The target is a bacterial DNA-binding transcriptional regulator of the MarR family.

Target sequence: MSNYDRDELIEEIGRGLMRLQSAVDDVDEAAAEYLGVNRTDLRCLGLVVTRGPMTAGELAEATRLTAGALTTALDRLERAGYARRVRDLADRRRVLVEPTDNFPAVAEEIWGETGKEMVDVLLGYSTDELVTAKNFVEQVVGLHVRHTALILEKKRKATGKPEADVRG

Starting minibinder sequence: SELEEIAEALEEYEEALEENPDEPTTDEVAAALTEIILELRREYPDDEEAIGWVFLAMMALFEGDDLENAIAYLKRAVRSLQ

Computed backbone of the complex, before any changes:
């Protein structure tokens, strides 16, 4: 096989990854619109759902939101009926964010069928093909996690602030 | 009842994870939670509240890799059915 075919396949995969990112972004935007919230709100809710209840401080740190932006997002989620702030029974000084009892059914309505369709896609591949795909996806995810950290480090250095001192 | 047996199993799995949080225990618990998810979806397909909690358990199990969170969601599903 000539190098031409390999280079074209690499380029096609690269373009495919870009299109996948755009398609996922579109799904998230549509989900936010359906729920009556924005993308930031949905991201906060998603973290609480997948990682379990979190304090506002933990959530602000995970999303890199300012305290004010997070408070606004949580207010919108509470008004929409998808999240609530409750006192931690083990430590009543802590306030946890968690999904409301109404959200699980809505989440299944929005994402449940697409999840089943994804399984059908995967079942069309052989075991060897699935192993290759799994390894590829893991590598690409790892690359993006490292790239995110690199960008954030570049931003910190560009502001001229030492790591231990947030005031210049 | 059937739901009581599931509730007891979830408590046992939670305790097993606390006592032995490594393989093969985590693999065995994950498989058991998957079976409970499938059973609840099969037995109560039209109960929107329960199925919603089962869906969140599935998300925690596969996206978050958090067995304890998945157990918590399944306990909520069972409670909503009782």
């Amino acid at each position: 096989m000539s190098n031409y075919d390999r280079d074209e396949l690499i380029e096609e995969i690269g373009r495919g990854l870009m299109r996948l990112q755009s398609a996922v972004d579109d799904v998230d935007e549509a989900a936010a619109e359906y729920l009556g919230v924005n993308r930031t709100d949905l991201r906060c809710l998603g973290l609480v759902v997948t990682r379990g209840p979190m304090t506002a401080g933990e959530l602000a740190e995970a999303t890199r939101l300012t305290a004010g932006a997070l408070t606004t997002a949580l207010d919108r989620l509470e008004r929409a009926g998808y999240a609530r702030r409750v006192r931690d029974l083990a430590d009543r000084r802590r306030v946890l964010v968690e999904p409301t009892d109404n959200f699980p059914a809505v989440a299944e309505e929005i994402w449940g069928e697409t999840g089943k369709e994804m399984v059908d896609v995967l079942l069309g591949y052989s075991t060897d093909e699935l192993v290759t795909a799994k390894n590829f996806v893991e590598q690409v995810v790892g690359l993006h996690v490292r790239h995110t950290a690199l960008i954030l480090e570049k931003k910190r250095k560009a502001t001229g602030k030492p790591e231990a001192d947030v005031r210049g | 009842s059937e739901l009581e047996e599931i509730a007891e199993a979830l408590e046992e799995y939670e305790e097993a994870l606390e006592e032995n949080p490594d393989e093969p225990t985590t693999d065995e618990v994950a498989a058991a939670l998957t079976e409970i998810i499938l059973e609840l979806r099969r037995e109560y397909p039209d109960d929107e509240e329960a199925i919603g909690w089962v869906f969140l358990a599935m998300m925690a199990l596969f996206e978050g890799d958090d067995l304890e969170n998945a157990i918590a969601y399944l306990k909520r599903a069972v409670r909503s059915l009782q």

All structures and binding effects described here were computed, not measured.

## Mutant 1: R41Q+L56V

The R41Q+L56V swaps were predicted to be neutral for affinity. Binder R41 had rested against target K116, a like charge, and glutamine gave up both the contact and the repulsion. In helix 3, V56 kept leucine's contacts with target V49 and P104, while binder M59 gained one with target T50. Valine seemed an adequate hydrophobic substitute, though opposing effects could have cancelled. The starting design was kept.

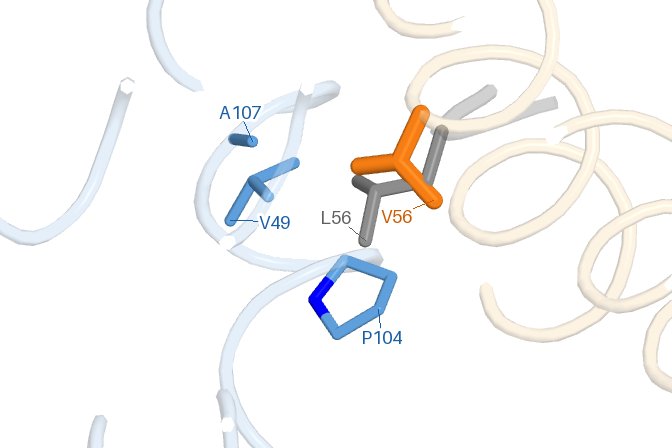
L56V beside target V49, P104 and A107, with the old side chain gray, the new one orange and target residues blue. Only one of the repeated predictions is pictured each time, with dashes for its possible hydrogen bonds; only those that persist from model to model count as bonds in the text.

## Mutant 2: L56Y

Modelled binding of L56Y showed a large loss relative to the starting design. The binder could no longer be placed reliably on the target. Tyrosine was probably too bulky for the space leucine had filled between target V49 and P104.

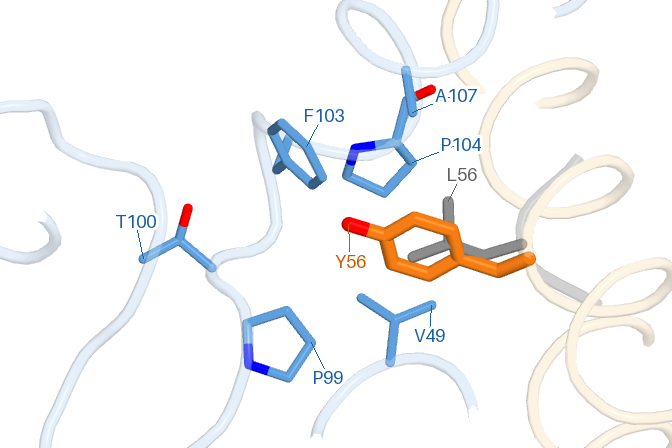
L56Y with target V49, F103, P104 and A107.

## Mutant 3: E48K+E49T

E48K+E49T was expected to strengthen the complex. Binder position 48 only grazed target A105 before and after, and position 49 made no lasting contact, so the contacts did not explain the gain. Less negative charge in helix 3 may have suited a target surface carrying D101 and E108. Both swaps were carried forward.

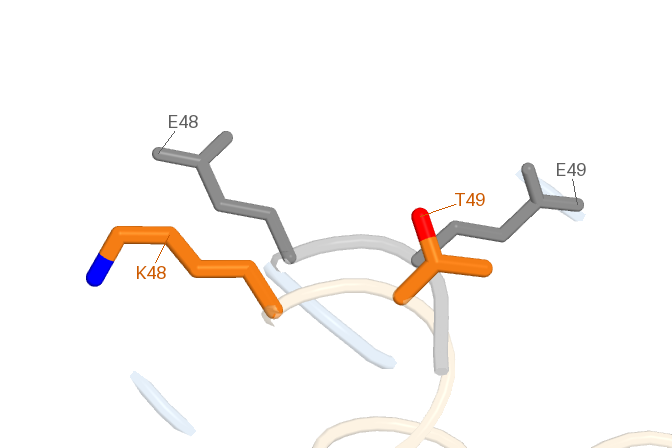
E48K+E49T, with no target residue close enough to be drawn.

## Mutant 4: E63K+Y73K

For E63K+Y73K, predicted affinity fell below that of the best design so far. Binder position 63 still lay against target T50. In helix 4, however, Y73 had both pressed against target V49 and hydrogen-bonded to its backbone, whereas lysine hardly reached it. Binder W53 also lost touch with target D101. Losing the tyrosine was a plausible cause, though it was not tested alone.

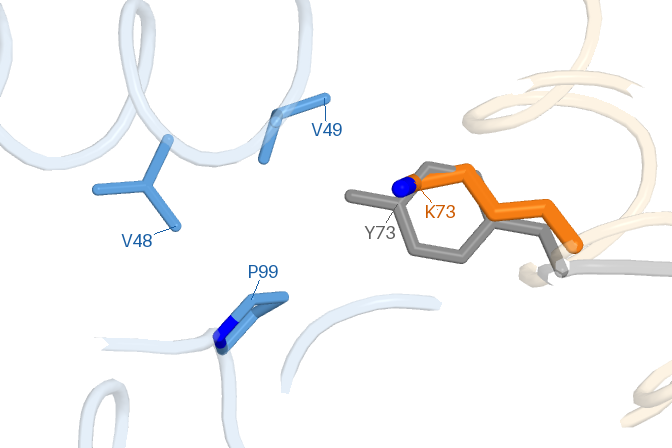
Y73K with target V48, V49 and P99.

## Mutant 5: L56K+R76M

The L56K+R76M swaps sharply reduced predicted affinity, leaving no dependable model of the complex. Lysine put a charge where binder L56 had met the nonpolar target residues V49 and P104. Methionine could not form binder R76's salt bridge to target D101, although it also removed a like charge near target R84. Either swap could have done the damage.

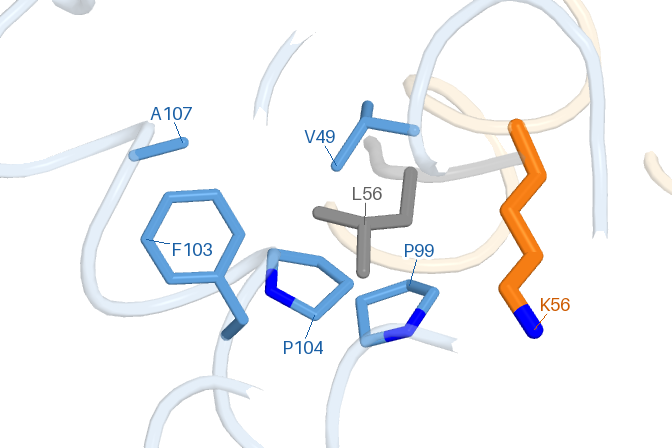
L56K with target V49, F103, P104 and A107.

## Mutant 6: W53G

Computed binding of W53G came out far below that of the best design so far, and the binding pose became uncertain. The binder's tryptophan had covered target D101 and P104. Glycine removed that broad surface, well suited to lying against a proline ring, and may also have loosened helix 3.

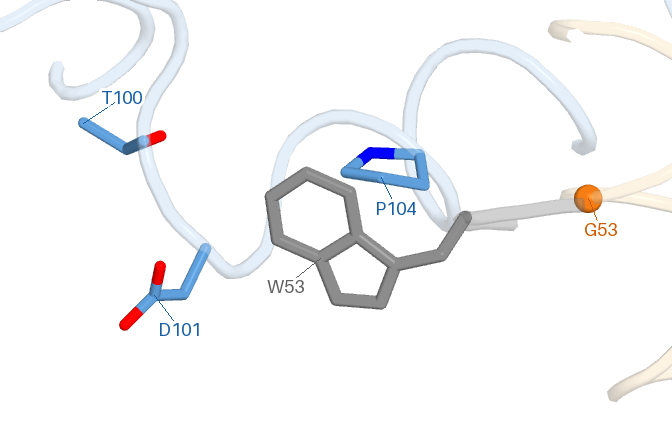
W53G with target T100, D101 and P104.

## Mutant 7: I51A

I51A was expected to leave the complex about as stable as before. Alanine still touched target E108, as the binder's isoleucine had, suggesting that the larger side chain added little. The swap was not kept.

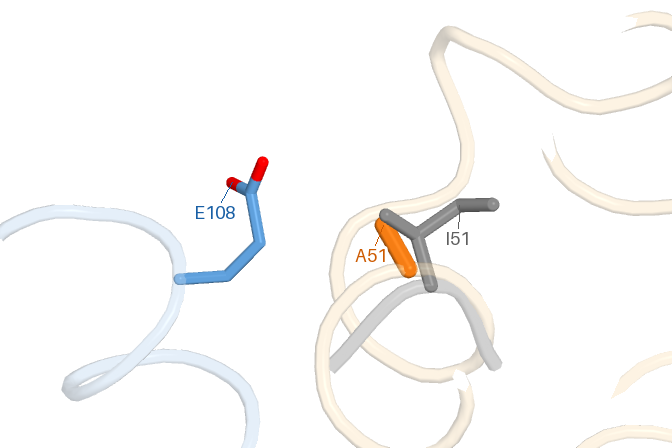
I51A with target E108.

## Mutant 8: F55A+R76E

For F55A+R76E, predicted affinity dropped. Binder F55 had spread across target A107, E108, W111 and G112, but alanine reached only E108. Glutamate at binder position 76 lost the salt bridge to target D101, whose charge it now shared. The binder's W53 also left target D101 and its L56 left target V49, while its M58 picked up target G115. Both the missing ring and the reversed charge plausibly contributed.

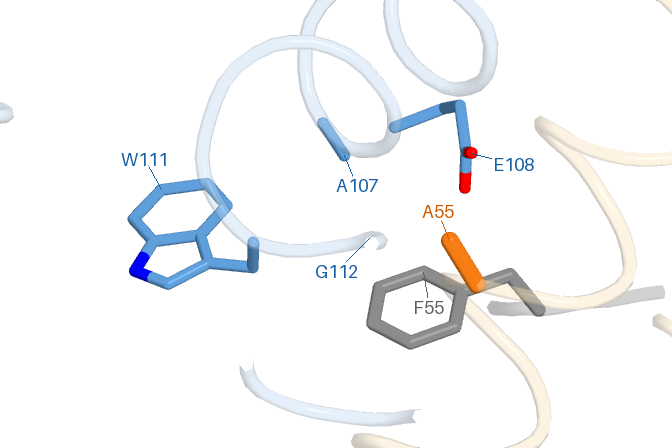
F55A with target A107, E108, W111 and G112.

## Mutant 9: I51Q+G64Q

The I51Q+G64Q swaps lowered predicted affinity. Binder Q51 only brushed target E108, where isoleucine had made firm contact, while binder Q64 pressed on target T50, which glycine had scarcely met. The added contact brought no net benefit, and the loss could not be assigned to either swap.

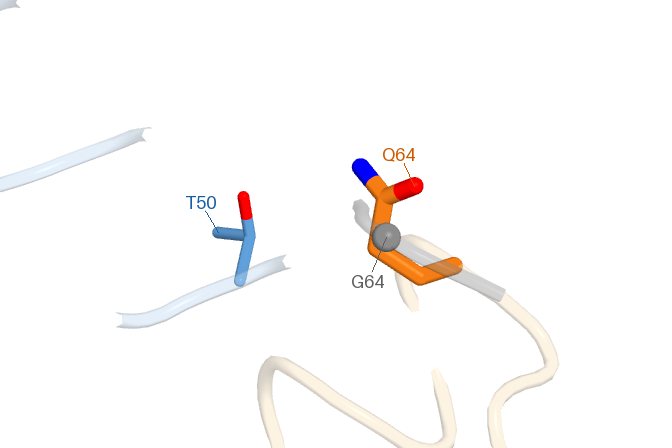
G64Q with target T50.

## Mutant 10: E63H

Modelled binding of E63H was on a par with the best design so far. Histidine lay against target T50 as the binder's glutamate had, so this contact apparently did not need a negative charge. E63 was retained.

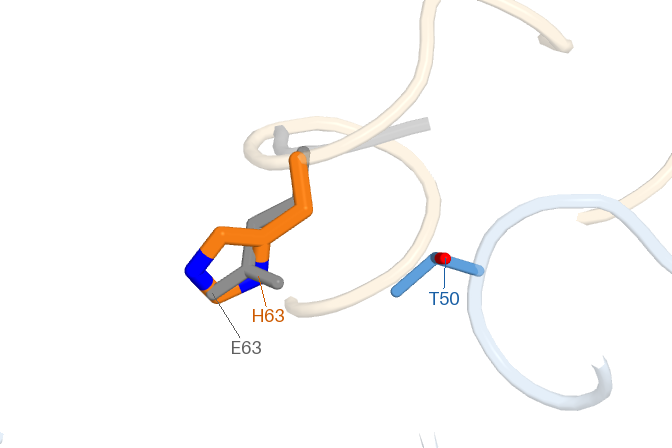
E63H with target T50.

## Mutant 11: I51N+G52M

I51N+G52M was expected to weaken the complex greatly, and no trustworthy pose emerged. Binder I51 had contacted target E108, and binder G52 had sat just off target P104, A105 and E108. Methionine may have been too large for that gap, preventing helix 3 from settling, though asparagine could also have contributed.

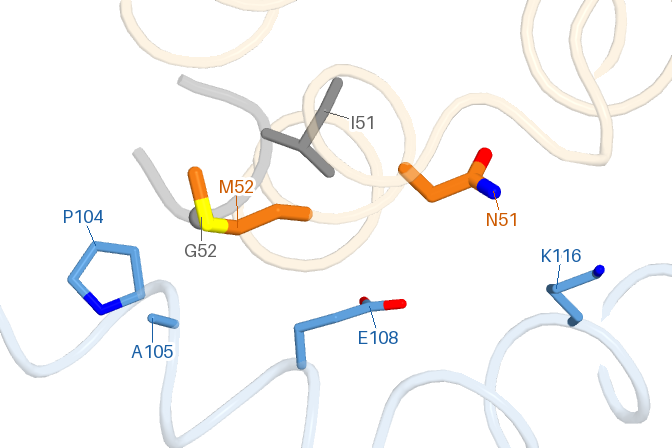
I51N+G52M with target P104, A105, E108 and K116.

## Mutant 12: G52V+N69Y

For G52V+N69Y, predicted affinity fell steeply, and the binder's position was unresolved. Valine added a branched side chain where the binder's glycine had approached target P104, A105 and E108. Tyrosine replaced binder N69, which had hydrogen-bonded to the backbone of target V49 and rested on the target's own G52. Crowding at either site could explain the result.

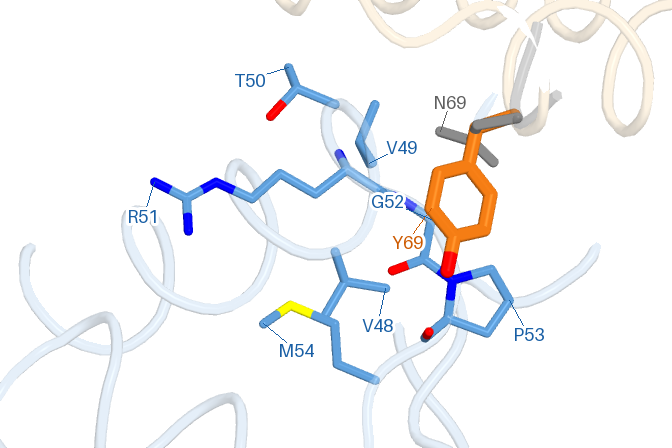
N69Y laid onto the earlier design's pose, with target V49, T50, R51 and G52.

## Mutant 13: L56A

The L56A swap greatly reduced predicted affinity. Alanine lost leucine's contact with target P104 and only skimmed target V49, and neighbouring binder F55 lost its contact with target E108. Together with the valine, tyrosine and lysine mutants, this suggested that binder position 56 needed a medium-sized aliphatic side chain.

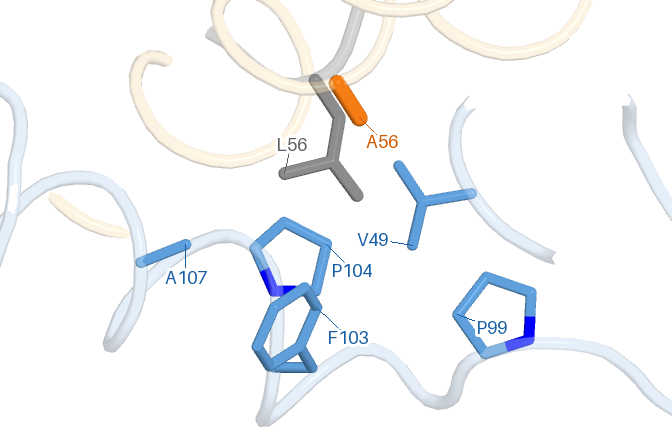
L56A with target V49, F103, P104 and A107.

## Mutant 14: G52L+N69S

Computed binding of G52L+N69S showed a large loss, with no convincing placement on the target. Serine shortened the binder side chain that had reached target V49 and G52, while leucine added bulk facing target P104, A105 and E108. Every replacement of binder G52 had fared this way, pointing to a lack of room, although each came with a second swap.

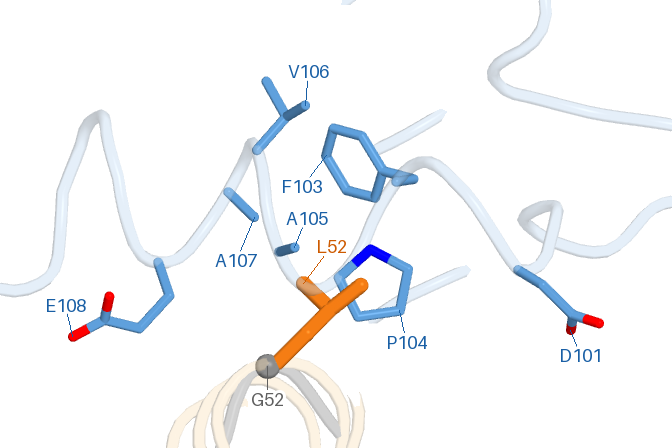
G52L laid onto the earlier design's pose, with target P104, A105 and E108.

## Mutant 15: N69L+Y73M

N69L+Y73M was expected to weaken the complex. Binder L69 still rested on target G52, but neither new side chain could hydrogen-bond to the backbone of target V49. Binder M73 made only a glancing contact with that valine, and binder L56 lost it too. As with Y73K, the hold on target V49 slackened, though the swaps' separate effects were unknown.

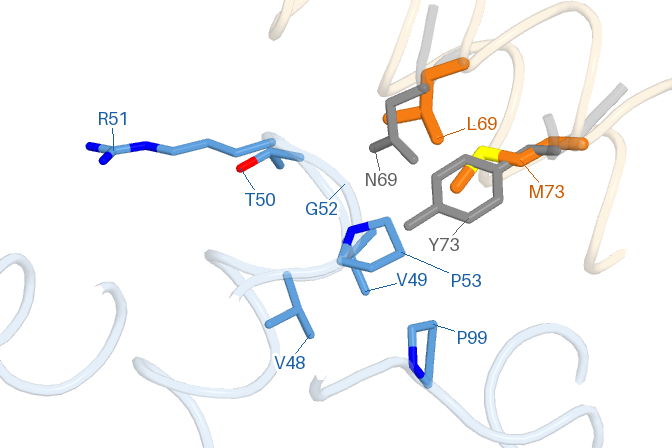
N69L+Y73M with target V48, V49, T50 and G52.

## Mutant 16: A7G+D66N

For A7G+D66N, predicted affinity rose above that of the best design so far. Binder position 7, in helix 1, made no persistent target contact with either residue. In the binder's loop, D66 had only skirted target T50, R51 and G52, whereas asparagine hydrogen-bonded to the backbone of R51. An amide can donate a hydrogen bond to a backbone carbonyl, which a carboxylate cannot. That offered a plausible explanation, though D66N was not tested alone. Both swaps were carried forward.

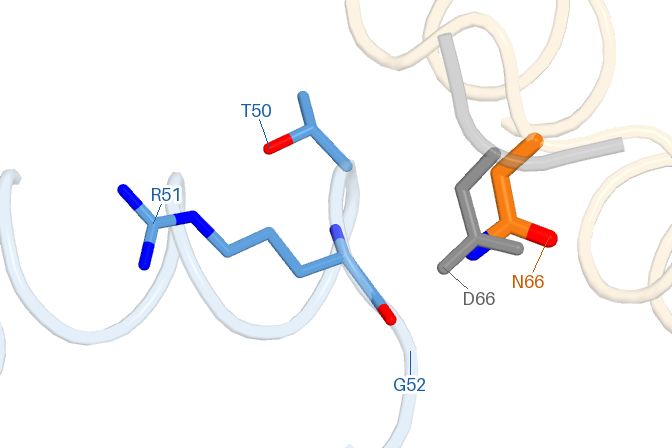
D66N with target T50, R51 and G52.

## Mutant 17: N69V

The N69V swap enhanced predicted affinity and was kept. The binder's valine gave up asparagine's hydrogen bond to the backbone of target V49 but stayed against target G52, so that bond was dispensable here. A compact nonpolar side chain may have fitted the glycine's exposed backbone at a lower cost in shed water. The tyrosine, serine and leucine mutants had all carried other swaps, so they were no clean comparison.

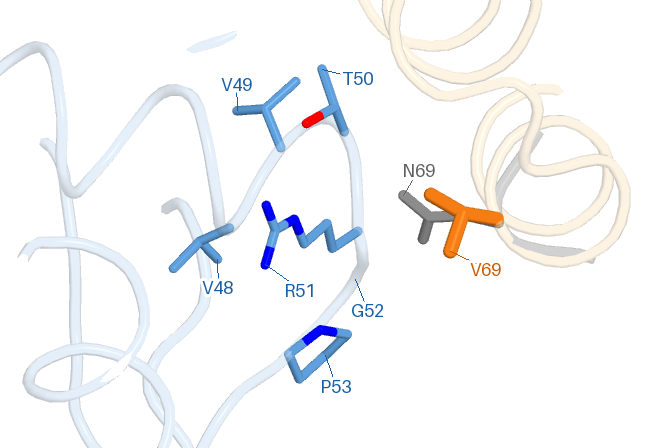
N69V with target V49, T50, R51 and G52.

## Final design

The best design overall combined A7G+E48K+E49T+D66N+N69V. It was predicted to bind far better than the starting design, with a confidently modelled interface.

Final sequence: SELEEIGEALEEYEEALEENPDEPTTDEVAAALTEIILELRREYPDDKTAIGWVFLAMMALFEGDNLEVAIAYLKRAVRSLQ

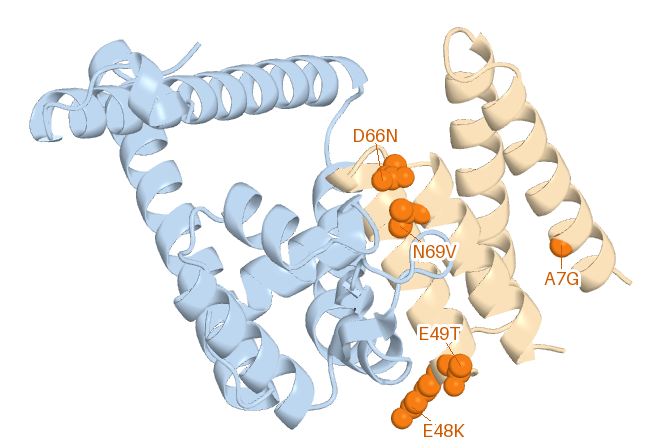
The final complex, with the target pale blue, the binder pale orange and the side chains that differ from the start as orange spheres.

## What the target wants from a binder

The predictions favored a hydrophobic face on binder helix 3: tryptophan at 53 over target D101 and P104, phenylalanine at 55 across target A107, E108, W111 and G112, and leucine or possibly valine at 56 between target V49 and P104. Glycine at binder position 52 appeared to let that face approach closely.

Along the target's V49 to G52 stretch, the favored binder residues were asparagine at 66 and tyrosine at 73, both hydrogen-bonding to the backbone, and valine at 69. Binder R76 supplied a salt bridge to target D101. Binder position 51 tolerated alanine and 63 tolerated histidine, while the less acidic K48 and T49 were favored as a pair.

The clearest things to avoid were stripping the side chain from binder W53 and making position 56 tiny or bulky and aromatic. On the weaker evidence of paired swaps, the predictions also disfavored a charge at 56, any bulk at 52, and the loss of binder F55, Y73 or R76.